Mutating a nanobody against a Rieske domain-containing protein from Cytophagales

Target sequence: MMRKSLFFMLLLGACSSDLSDEAIAPASFPDEVINLNLPAYNDLRTKGWMYINNIGVRGVILYHVPNTQEYYAFERNCTFQPYEACSTVEVHSSGLFMIDPCCSSQFDFSGNPMSAPAVTPLRRYDIGKAGDNTIIITDNIF

Starting nanobody: EVQLVESGGGVVQPGGSLRLSCVASRIDISSHMMAWYRQTPGNQRDWLATIAYRGRTYYADSVKGRFTVSRDNAKNTVYLQMNSLRPEDTALYYCRDWRYGYWGQGTLVTVSS

Backbone model:
């Protein structure tokens, strides 16, 4: 019992042995259809990203790839200690990267970790065009 | 190396039909969201059609009702059936794997009399 903190540190440090998306809870949601012309999505056009709170495990960061008609959908559940209640990724106030304030892991806008302790990319949901001004996010992951 | 290889382009008269194929190698695309684009010189690639997980399909207004996207997972292949072709459909046609961002080399479609 007295080595409990060291045992927990070893268990917490074992992220490498359990680094698949299988460690994050499964998400099941209806296809999220987004009409980019609606005012609710103006932030995506102006800031290049926005939160979609009603899908995913802990929400989704929707990101517009600059100078393209492409988008990424990142699961907000951090890949380090994903069961911790606070393990939720947000866009840093600078707008230049994503960060989990709970563990200080940073991720670029491809979802790849930029800093420890996370070593696994953020879960991404499939997203693509579904109309001239419409995109769709599905619960199919990678 | 991962490759997407488009084929089936050619010269066809207005009102005619063509079927394009996109064969993937060294990557399994069976669960991927896949798309078709086309490009004319000096312009961005224009999105035409998407086939999503479990086979749902979506189309740009300019091709809806004339073009059909489909896939054959056993052949690791995506198709674009193009009917009622018009001169403005003349372009280089590309297949895209959205998941990893791969593009094919393109196949040229020319619609002329």
């Amino acid at each position: 019992m007295m080595r409990k903190s060291l045992f927990f540190m070893l268990l917490l440090g074992a992220c490498s042995s359990d680094l698949s998306d299988e460690a994050i809870a499964p998400a099941s949601f209806p296809d999220e259809v987004i009409n980019l012309n609606l005012p609710a999505y103006n932030d995506l056009r102006t800031k290049g990203w926005m939160y979609i709170n009603n899908i995913g495990v802990r929400g989704v960061i929707l990101y517009h790839v600059p100078n393209t008609q492409e988008y990424y959908a990142f699961e907000r559940n951090c890949t380090f200690q994903p069961y911790e209640a606070c393990s939720t990724v947000e866009v840093h106030s600078s707008g230049l990267f994503m960060i989990d304030p709970c563990c200080s892991s940073q991720f670029d806008f491809s979802g790849n970790p930029m800093s420890a302790p996370a070593v696994t990319p953020l879960r991404r949901y499939d997203i693509g065009k579904a109309g001239d001004n419409t995109i769709i996010i599905t619960d199919n992951i990678f | 190396e991962v490759q997407l290889v488009e084929s089936g382009g050619g010269v066809v008269q207005p009102g005619g039909s063509l079927r394009l194929s996109c064969v993937a190698s060294r990557i399994d695309i069976s669960s991927h969201m896949m798309a078709w684009y086309r490009q004319t010189p000096g312009n961005q690639r224009d999105w035409l059609a998407t086939i999503a997980y479990r086979g749902r399909t979506y189309y740009a207004d300019s091709v809806k009702g004339r073009f059909t996207v489909s896939r054959d997972n056993a052949k690791n292949t995506v198709y674009l059936q193009m009917n009622s072709l018009r001169p403005e459909d003349t372009a280089l046609y590309y297949c895209r794997d959205w998941r990893y961002g791969y593009w094919g080399q393109g196949t040229l479609v020319t619609v002329s009399s």

The site on this Rieske domain-containing protein centers on the target strand I127 to G131 and on nearby I136, which offer backbone and nonpolar surface. The surrounding target loops supply the acidic D31, E70, D126, D132 and D139, and the chain ends in the hydrophobic I141 and F142. Numbering runs sequentially along each chain, with no antibody scheme.

Every structure here is computed rather than measured, as is every gain, loss or tie. Each trial mutates the baseline, meaning the best design so far. Mutations are always in the nanobody.

Trial 1 is R99M in CDR3, where the arginine forms a salt bridge with target D126 and rests against F142. The prediction is that it disfavors complex formation. M99 lies against target D126, N140, I141 and F142, and its backbone hydrogen-bonds to R124. Nanobody M33 gains a backbone bond to target D126, and nanobody Y100 reaches target F142. Apparently the extra contacts around a flexible, neutral methionine do not repay the lost charge pair.

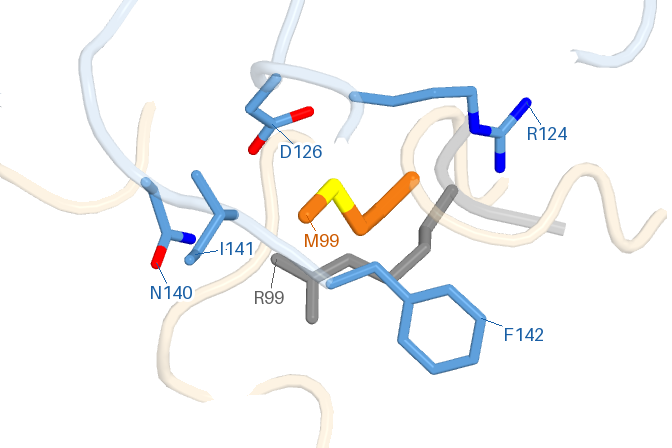
R99M beside target R124, D126 and F142, with the old side chain in gray, the new one in orange and target residues in blue. The close-ups each come from a single predicted structure, whose polar contacts are dashed; a bond that most other predictions lack is treated as absent in the text.

Trial 2 combines Y58F in CDR2 with W98Y in CDR3. Y58 sits on target A130 and I136, and W98 leans on target E70. Per the model, binding moves sharply upward, and both mutations enter the baseline. F58 keeps the same nonpolar partners, while Y98 shifts onto target G128 and hydrogen-bonds to the K129 backbone. Nanobody D61 loses its backbone bond and packing with target D132. Glycine leaves room for a ring to approach the strand, which may suit Y98, but this trial cannot divide the credit.

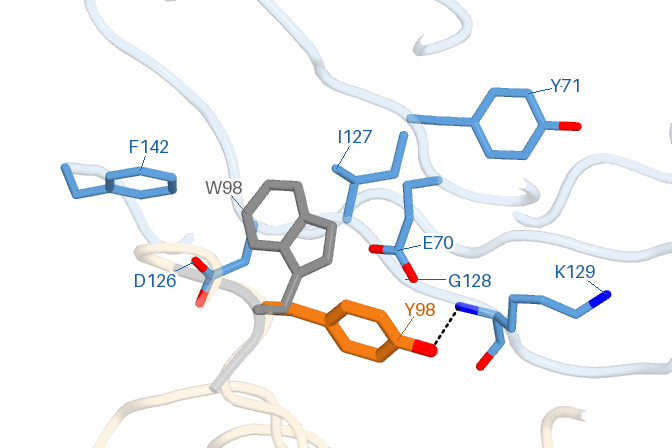
W98Y with target E70, G128 and K129.

Trial 3 makes T50S and R54F, both in CDR2. T50 hydrogen-bonds to the backbone of target K129, and R54 only grazes target D139. If these go ahead, the baseline is expected to remain the better binder by far. The variant cannot be placed reliably on the target, so there are no new contacts to interpret. Serine keeps the hydroxyl but lacks a methyl that might orient it, though either mutation could be responsible.

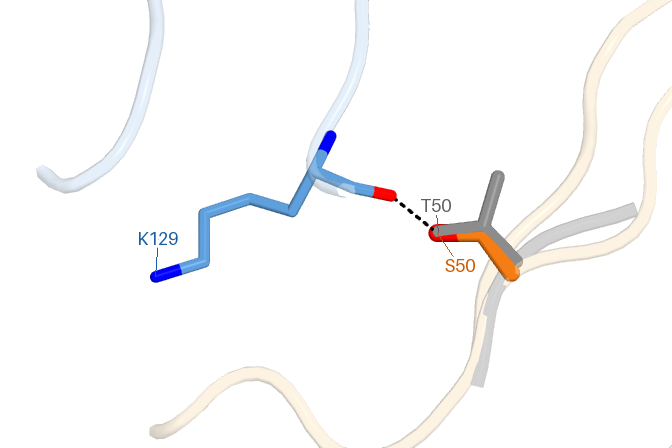
T50S next to target K129.

Trial 4 pairs F58D with R96I. F58 covers target A130 and I136, while R96 in CDR3 forms a salt bridge with target E70. The pair seems to diminish predicted affinity greatly, and no trustworthy binding pose emerges. Both changes are plausible causes, since one brings a carboxylate to a nonpolar patch and the other removes the partner of an acidic residue.

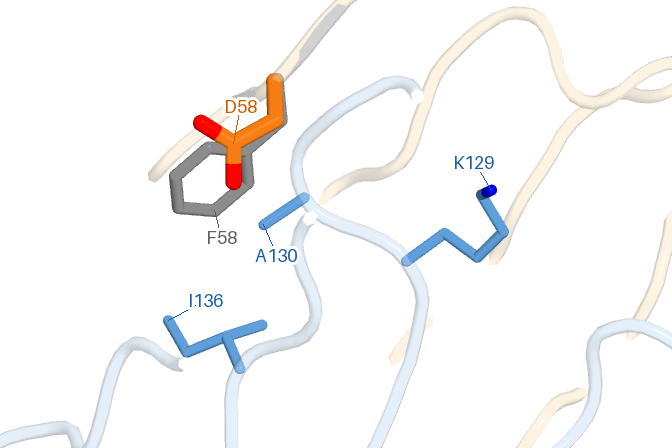
F58D, overlaid on the earlier design's pose, with target K129, A130 and I136.

Trial 5 makes R54Y and Y98V. R54 is at the fringe of target D139, and Y98 lies on target G128 while bonding to the K129 backbone. In the model, these likely disfavor complex formation strongly. Y54 hydrogen-bonds to target D31, and nanobody D61 regains its backbone bond to target D132, but V98 hardly reaches target I127 and G128. Valine is probably too short to replace the ring, although its effect is not isolated.

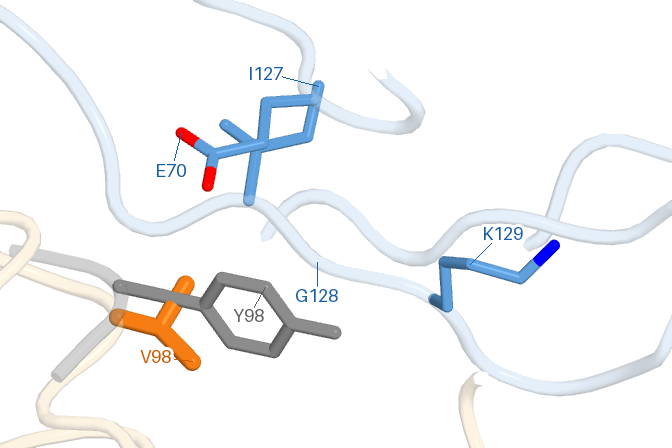
Y98V with target E70 and I127 to K129.

Trial 6 is S31R in CDR1, where the serine's backbone hydrogen-bonds to target N140. Modelled binding moves neither clearly up nor down, so the baseline keeps serine. R31 preserves the backbone bond and adds a side-chain bond to the same asparagine. That addition may be worth little once the cost of immobilizing a long side chain is paid.

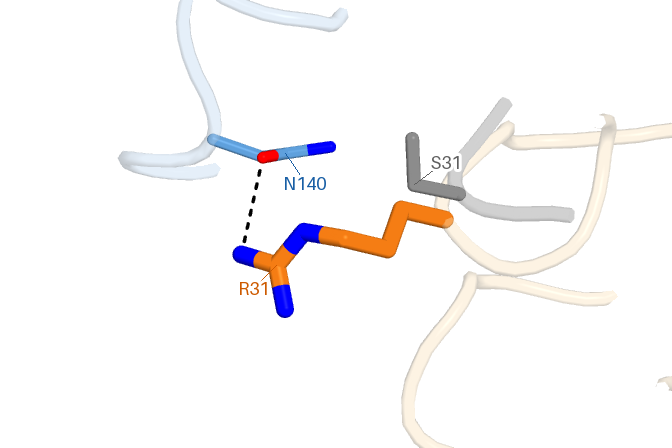
S31R beside target N140.

Trial 7 combines Y53S and F58N in CDR2. Y53 rests on target T138 and N140 and hydrogen-bonds to D139, while F58 covers target A130 and I136. With these changes, the baseline is predicted to be much the better binder. S53 just brushes target N140, and N58 retains only A130, with nanobody R56 now contacting target I136. Replacing both rings with small polar groups probably gives up too much buried surface.

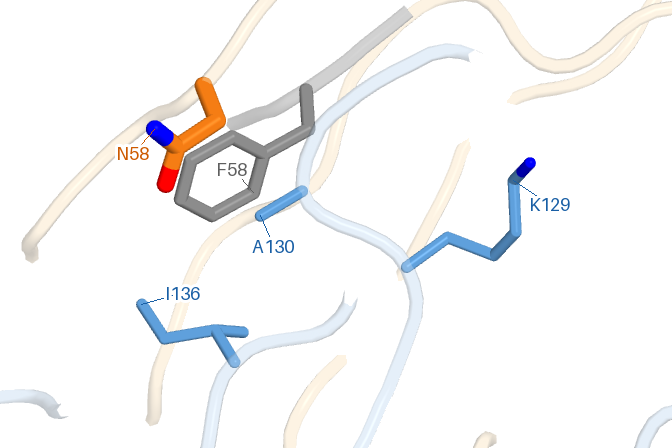
F58N with target K129, A130 and I136.

Trial 8 makes M33A and R99V. M33 in CDR1 spans target D126, I127, G128 and I136, and R99 engages target D126 and F142. The mutations seem to cut computed affinity severely, leaving the binding pose uncertain. Alanine presumably cannot fill methionine's place at the center of the site, but the simultaneous loss of arginine prevents a firm assignment.

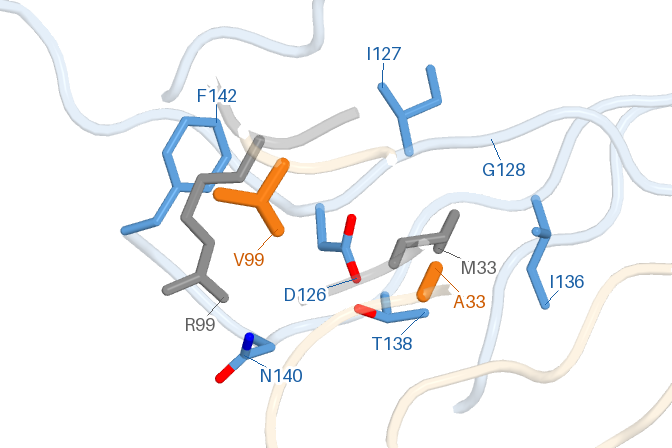
M33A and R99V with target D126 to G128, I136 and F142.

Trial 9 is R54G, removing a side chain that only skims target D139. This likely disfavors formation of the modelled complex. G54 has no consistent contact with the target, but so small a change in contacts hardly explains the result. Glycine may loosen CDR2, or the positive charge may help at a distance near this acidic surface.

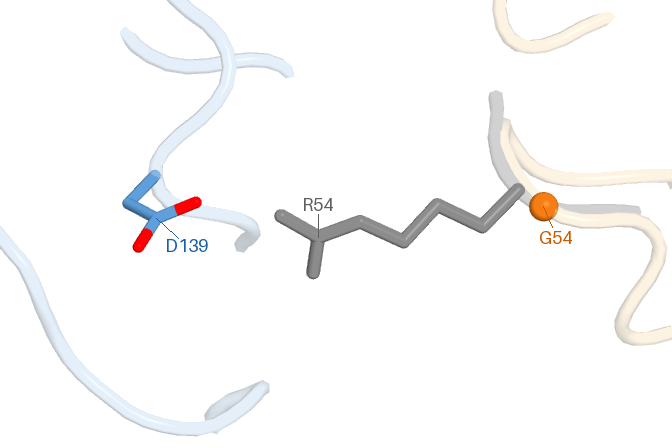
R54G near target D139.

Trial 10 pairs Y98N with R99K. Y98 contacts target G128 and the K129 backbone, and R99 contacts target D126 and F142. Computed binding moves downward from the baseline. N98 makes only glancing contacts along target D126 to K129 and with F142. K99 keeps target F142 and bonds to the I141 backbone, but forms no salt bridge, while nanobody M33 gains a backbone bond to target D126. Retaining polarity and charge is apparently no substitute for the original shapes.

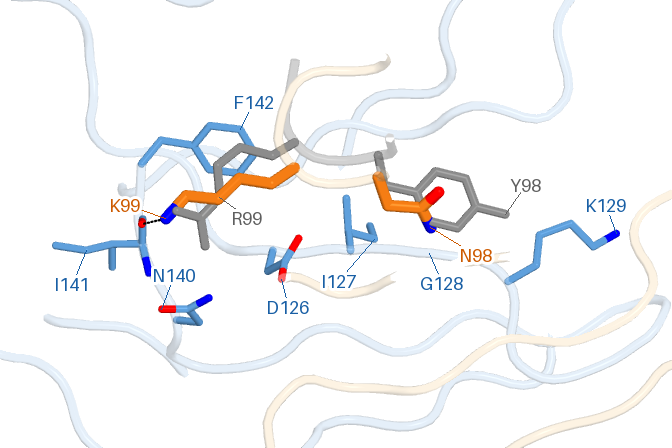
Y98N and R99K with target D126 to K129, I141 and F142.

Trial 11 makes R54K and R99E. R54 is marginally in touch with target D139, while R99 pairs with target D126 and lies against F142. If both go ahead, the baseline is expected to stay the better binder. K54 finds no lasting partner, and E99 keeps target F142 but puts a negative charge beside D126. Nanobody M33 gains its backbone bond to target D126, while nanobody R56 loses its salt bridge to target D31. Repulsion and the lost charge pairs could each contribute.

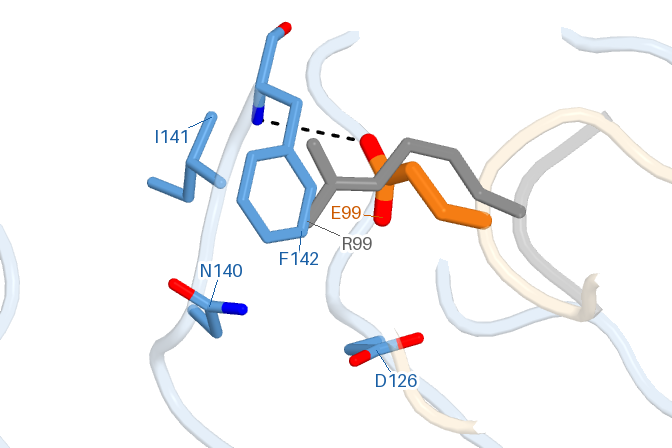
R99E with target D126 and N140 to F142.

Trial 12 combines Y53R and R99I. Y53 contacts target T138, D139 and N140, and R99 again starts on target D126 and F142. The combination seems to lower predicted affinity. R53 forms a salt bridge with target D139 and touches N140, while I99 nestles against target D126 and N140 to F142. The bond from nanobody M33 to target D126 appears again, and the bridge from nanobody R56 to target D31 disappears. The new charge pair perhaps cannot offset what is surrendered.

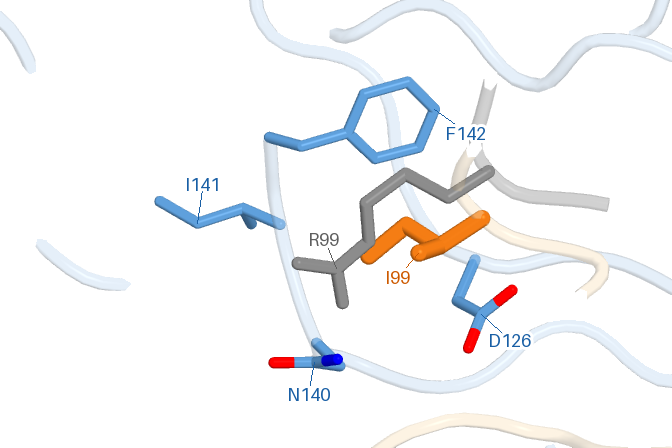
R99I with target D126 and N140 to F142.

Trial 13 is A52T, at a CDR2 position with no regular target contact. The model says it likely favors complex formation, and T52 joins the baseline. The threonine lightly touches target I136 and T138. It may fill a small gap or steady the loop, though such faint contacts do not settle the reason.

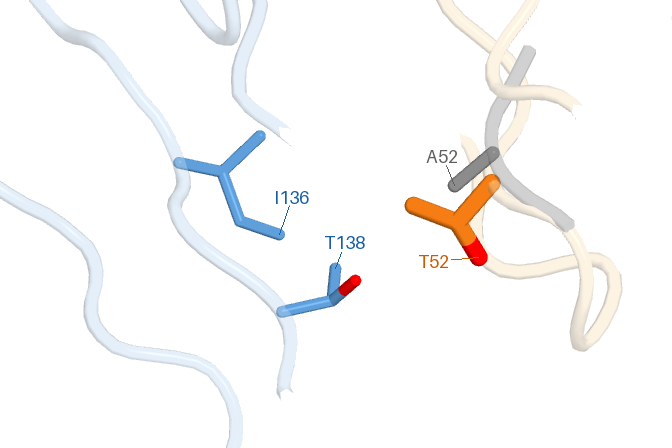
A52T beside target I136 and T138.

Trial 14 is Y98W, restoring the starting residue where tyrosine currently rests on target G128. Per the model, binding moves steeply downward. W98 returns to target E70, nanobody M33 loses target G128, and nanobody R99 gains a bond to the target I141 backbone. Because F58 stays in place, this isolates the preference for tyrosine at position 98. The larger indole probably cannot fit against the strand in the same way.

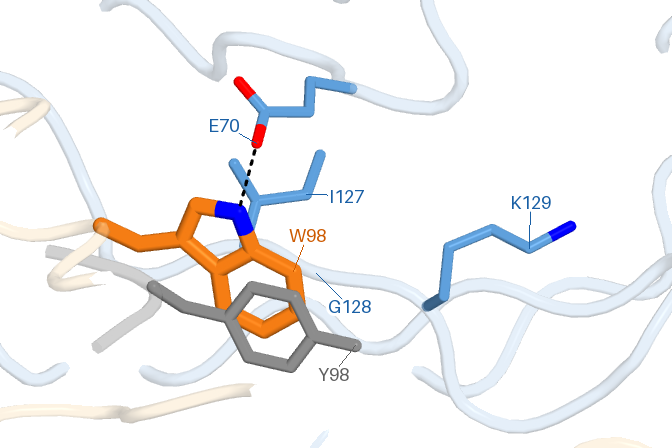
Y98W with target E70 and I127 to K129.

Trial 15 makes S31V and R99I. S31 bonds through its backbone to target N140, and R99 engages target D126 and F142. Against this variant, the baseline is predicted to be the better binder. V31 keeps the backbone bond, and I99 touches target D126 and F142 without a salt bridge. Nanobody M33 adds a backbone bond to target D126, Y53 contacts target T138, and R54 pairs with target D31. Isoleucine is a reasonable suspect, since the contact at position 31 survives, but it is not tested alone.

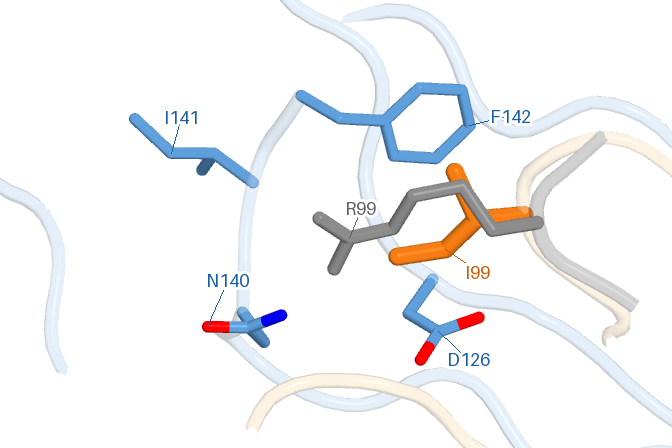
R99I beside target D126, N140, I141 and F142.

Trial 16 is T50V, where threonine hydrogen-bonds to the backbone of target K129. It seems to diminish modelled affinity. V50 contacts target A130 instead, and the interface rearranges. Nanobody T52 bonds to and rests on target D31, and Y53 meets target T138, while nanobody M33, W47 and R56 lose their contacts with target D126, K129 and D31, respectively. Valine has nearly threonine's shape, so the missing hydroxyl is the likely cause.

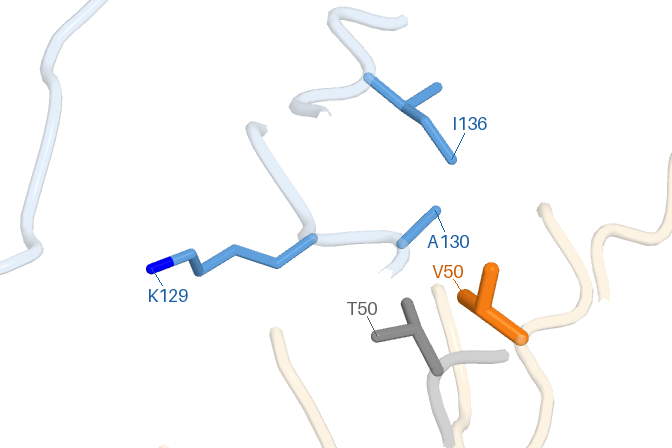
T50V with target K129, A130 and I136.

Trial 17 combines I29V and R99Y. I29 in CDR1 has no persistent target contact, while R99 has its salt bridge to target D126 and its contact with F142. If these go ahead, the baseline is predicted to be outperformed, and both are kept. V29 remains without a steady partner. Y99 lies against target R124, D126 and F142, and its backbone bonds to R124 and D126. Nanobody S31 and Y53 let go of target N140, while S31 settles on target I141 and F142 and nanobody H32 also reaches F142. A broad ring may organize this corner well enough to replace the salt bridge, though an indirect contribution from V29 cannot be excluded.

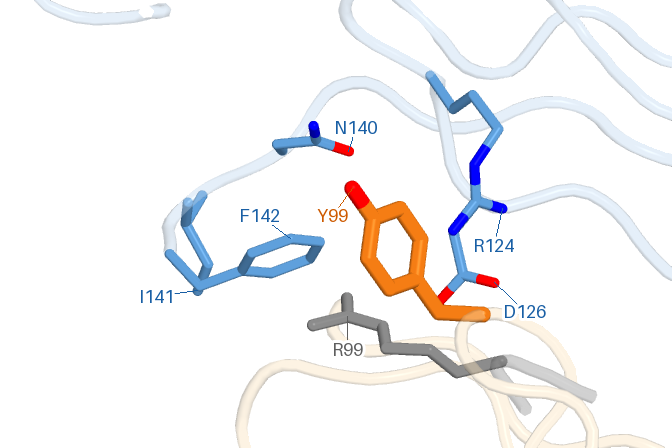
R99Y with target R124, D126 and N140 to F142.

The best design overall carries I29V, A52T, Y58F, W98Y and R99Y. It is predicted to bind far better than the starting nanobody, with a confidently modelled interface.

Final nanobody: EVQLVESGGGVVQPGGSLRLSCVASRIDVSSHMMAWYRQTPGNQRDWLATITYRGRTFYADSVKGRFTVSRDNAKNTVYLQMNSLRPEDTALYYCRDYYYGYWGQGTLVTVSS

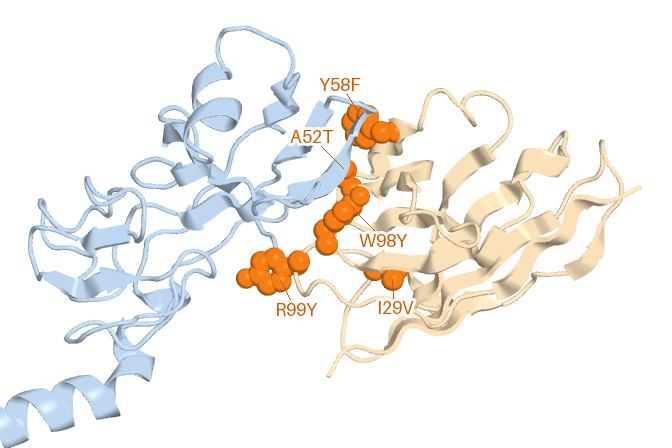
The whole final complex, with the target in pale blue, the nanobody in pale orange and the side chains that differ from the start as orange spheres.

For this target, the predictions favor close coverage of the I127 to G131 strand, with hydroxyl groups available to the K129 backbone. On the nanobody, that means tyrosine over tryptophan at 98 and threonine over valine at 50, both supported by single mutations. Nanobody M33, framework W47 and F58 supply the surrounding nonpolar surface, and threonine is preferred to alanine at 52, beside target T138.

Around that core, the favored design uses nanobody R54 and R56 against target D31, R54 also against target D139, and R96 against target E70. Its Y53 covers target T138, D139 and I141, while Y99, introduced together with V29, joins S31 and H32 around target F142. The predictions argue against glycine at 54 and methionine at 99. With less certainty, because those mutations come in pairs, they also argue against shrinking nanobody positions 33, 53 or 98, putting small polar or acidic groups at 58, and using aliphatic or acidic side chains at 99.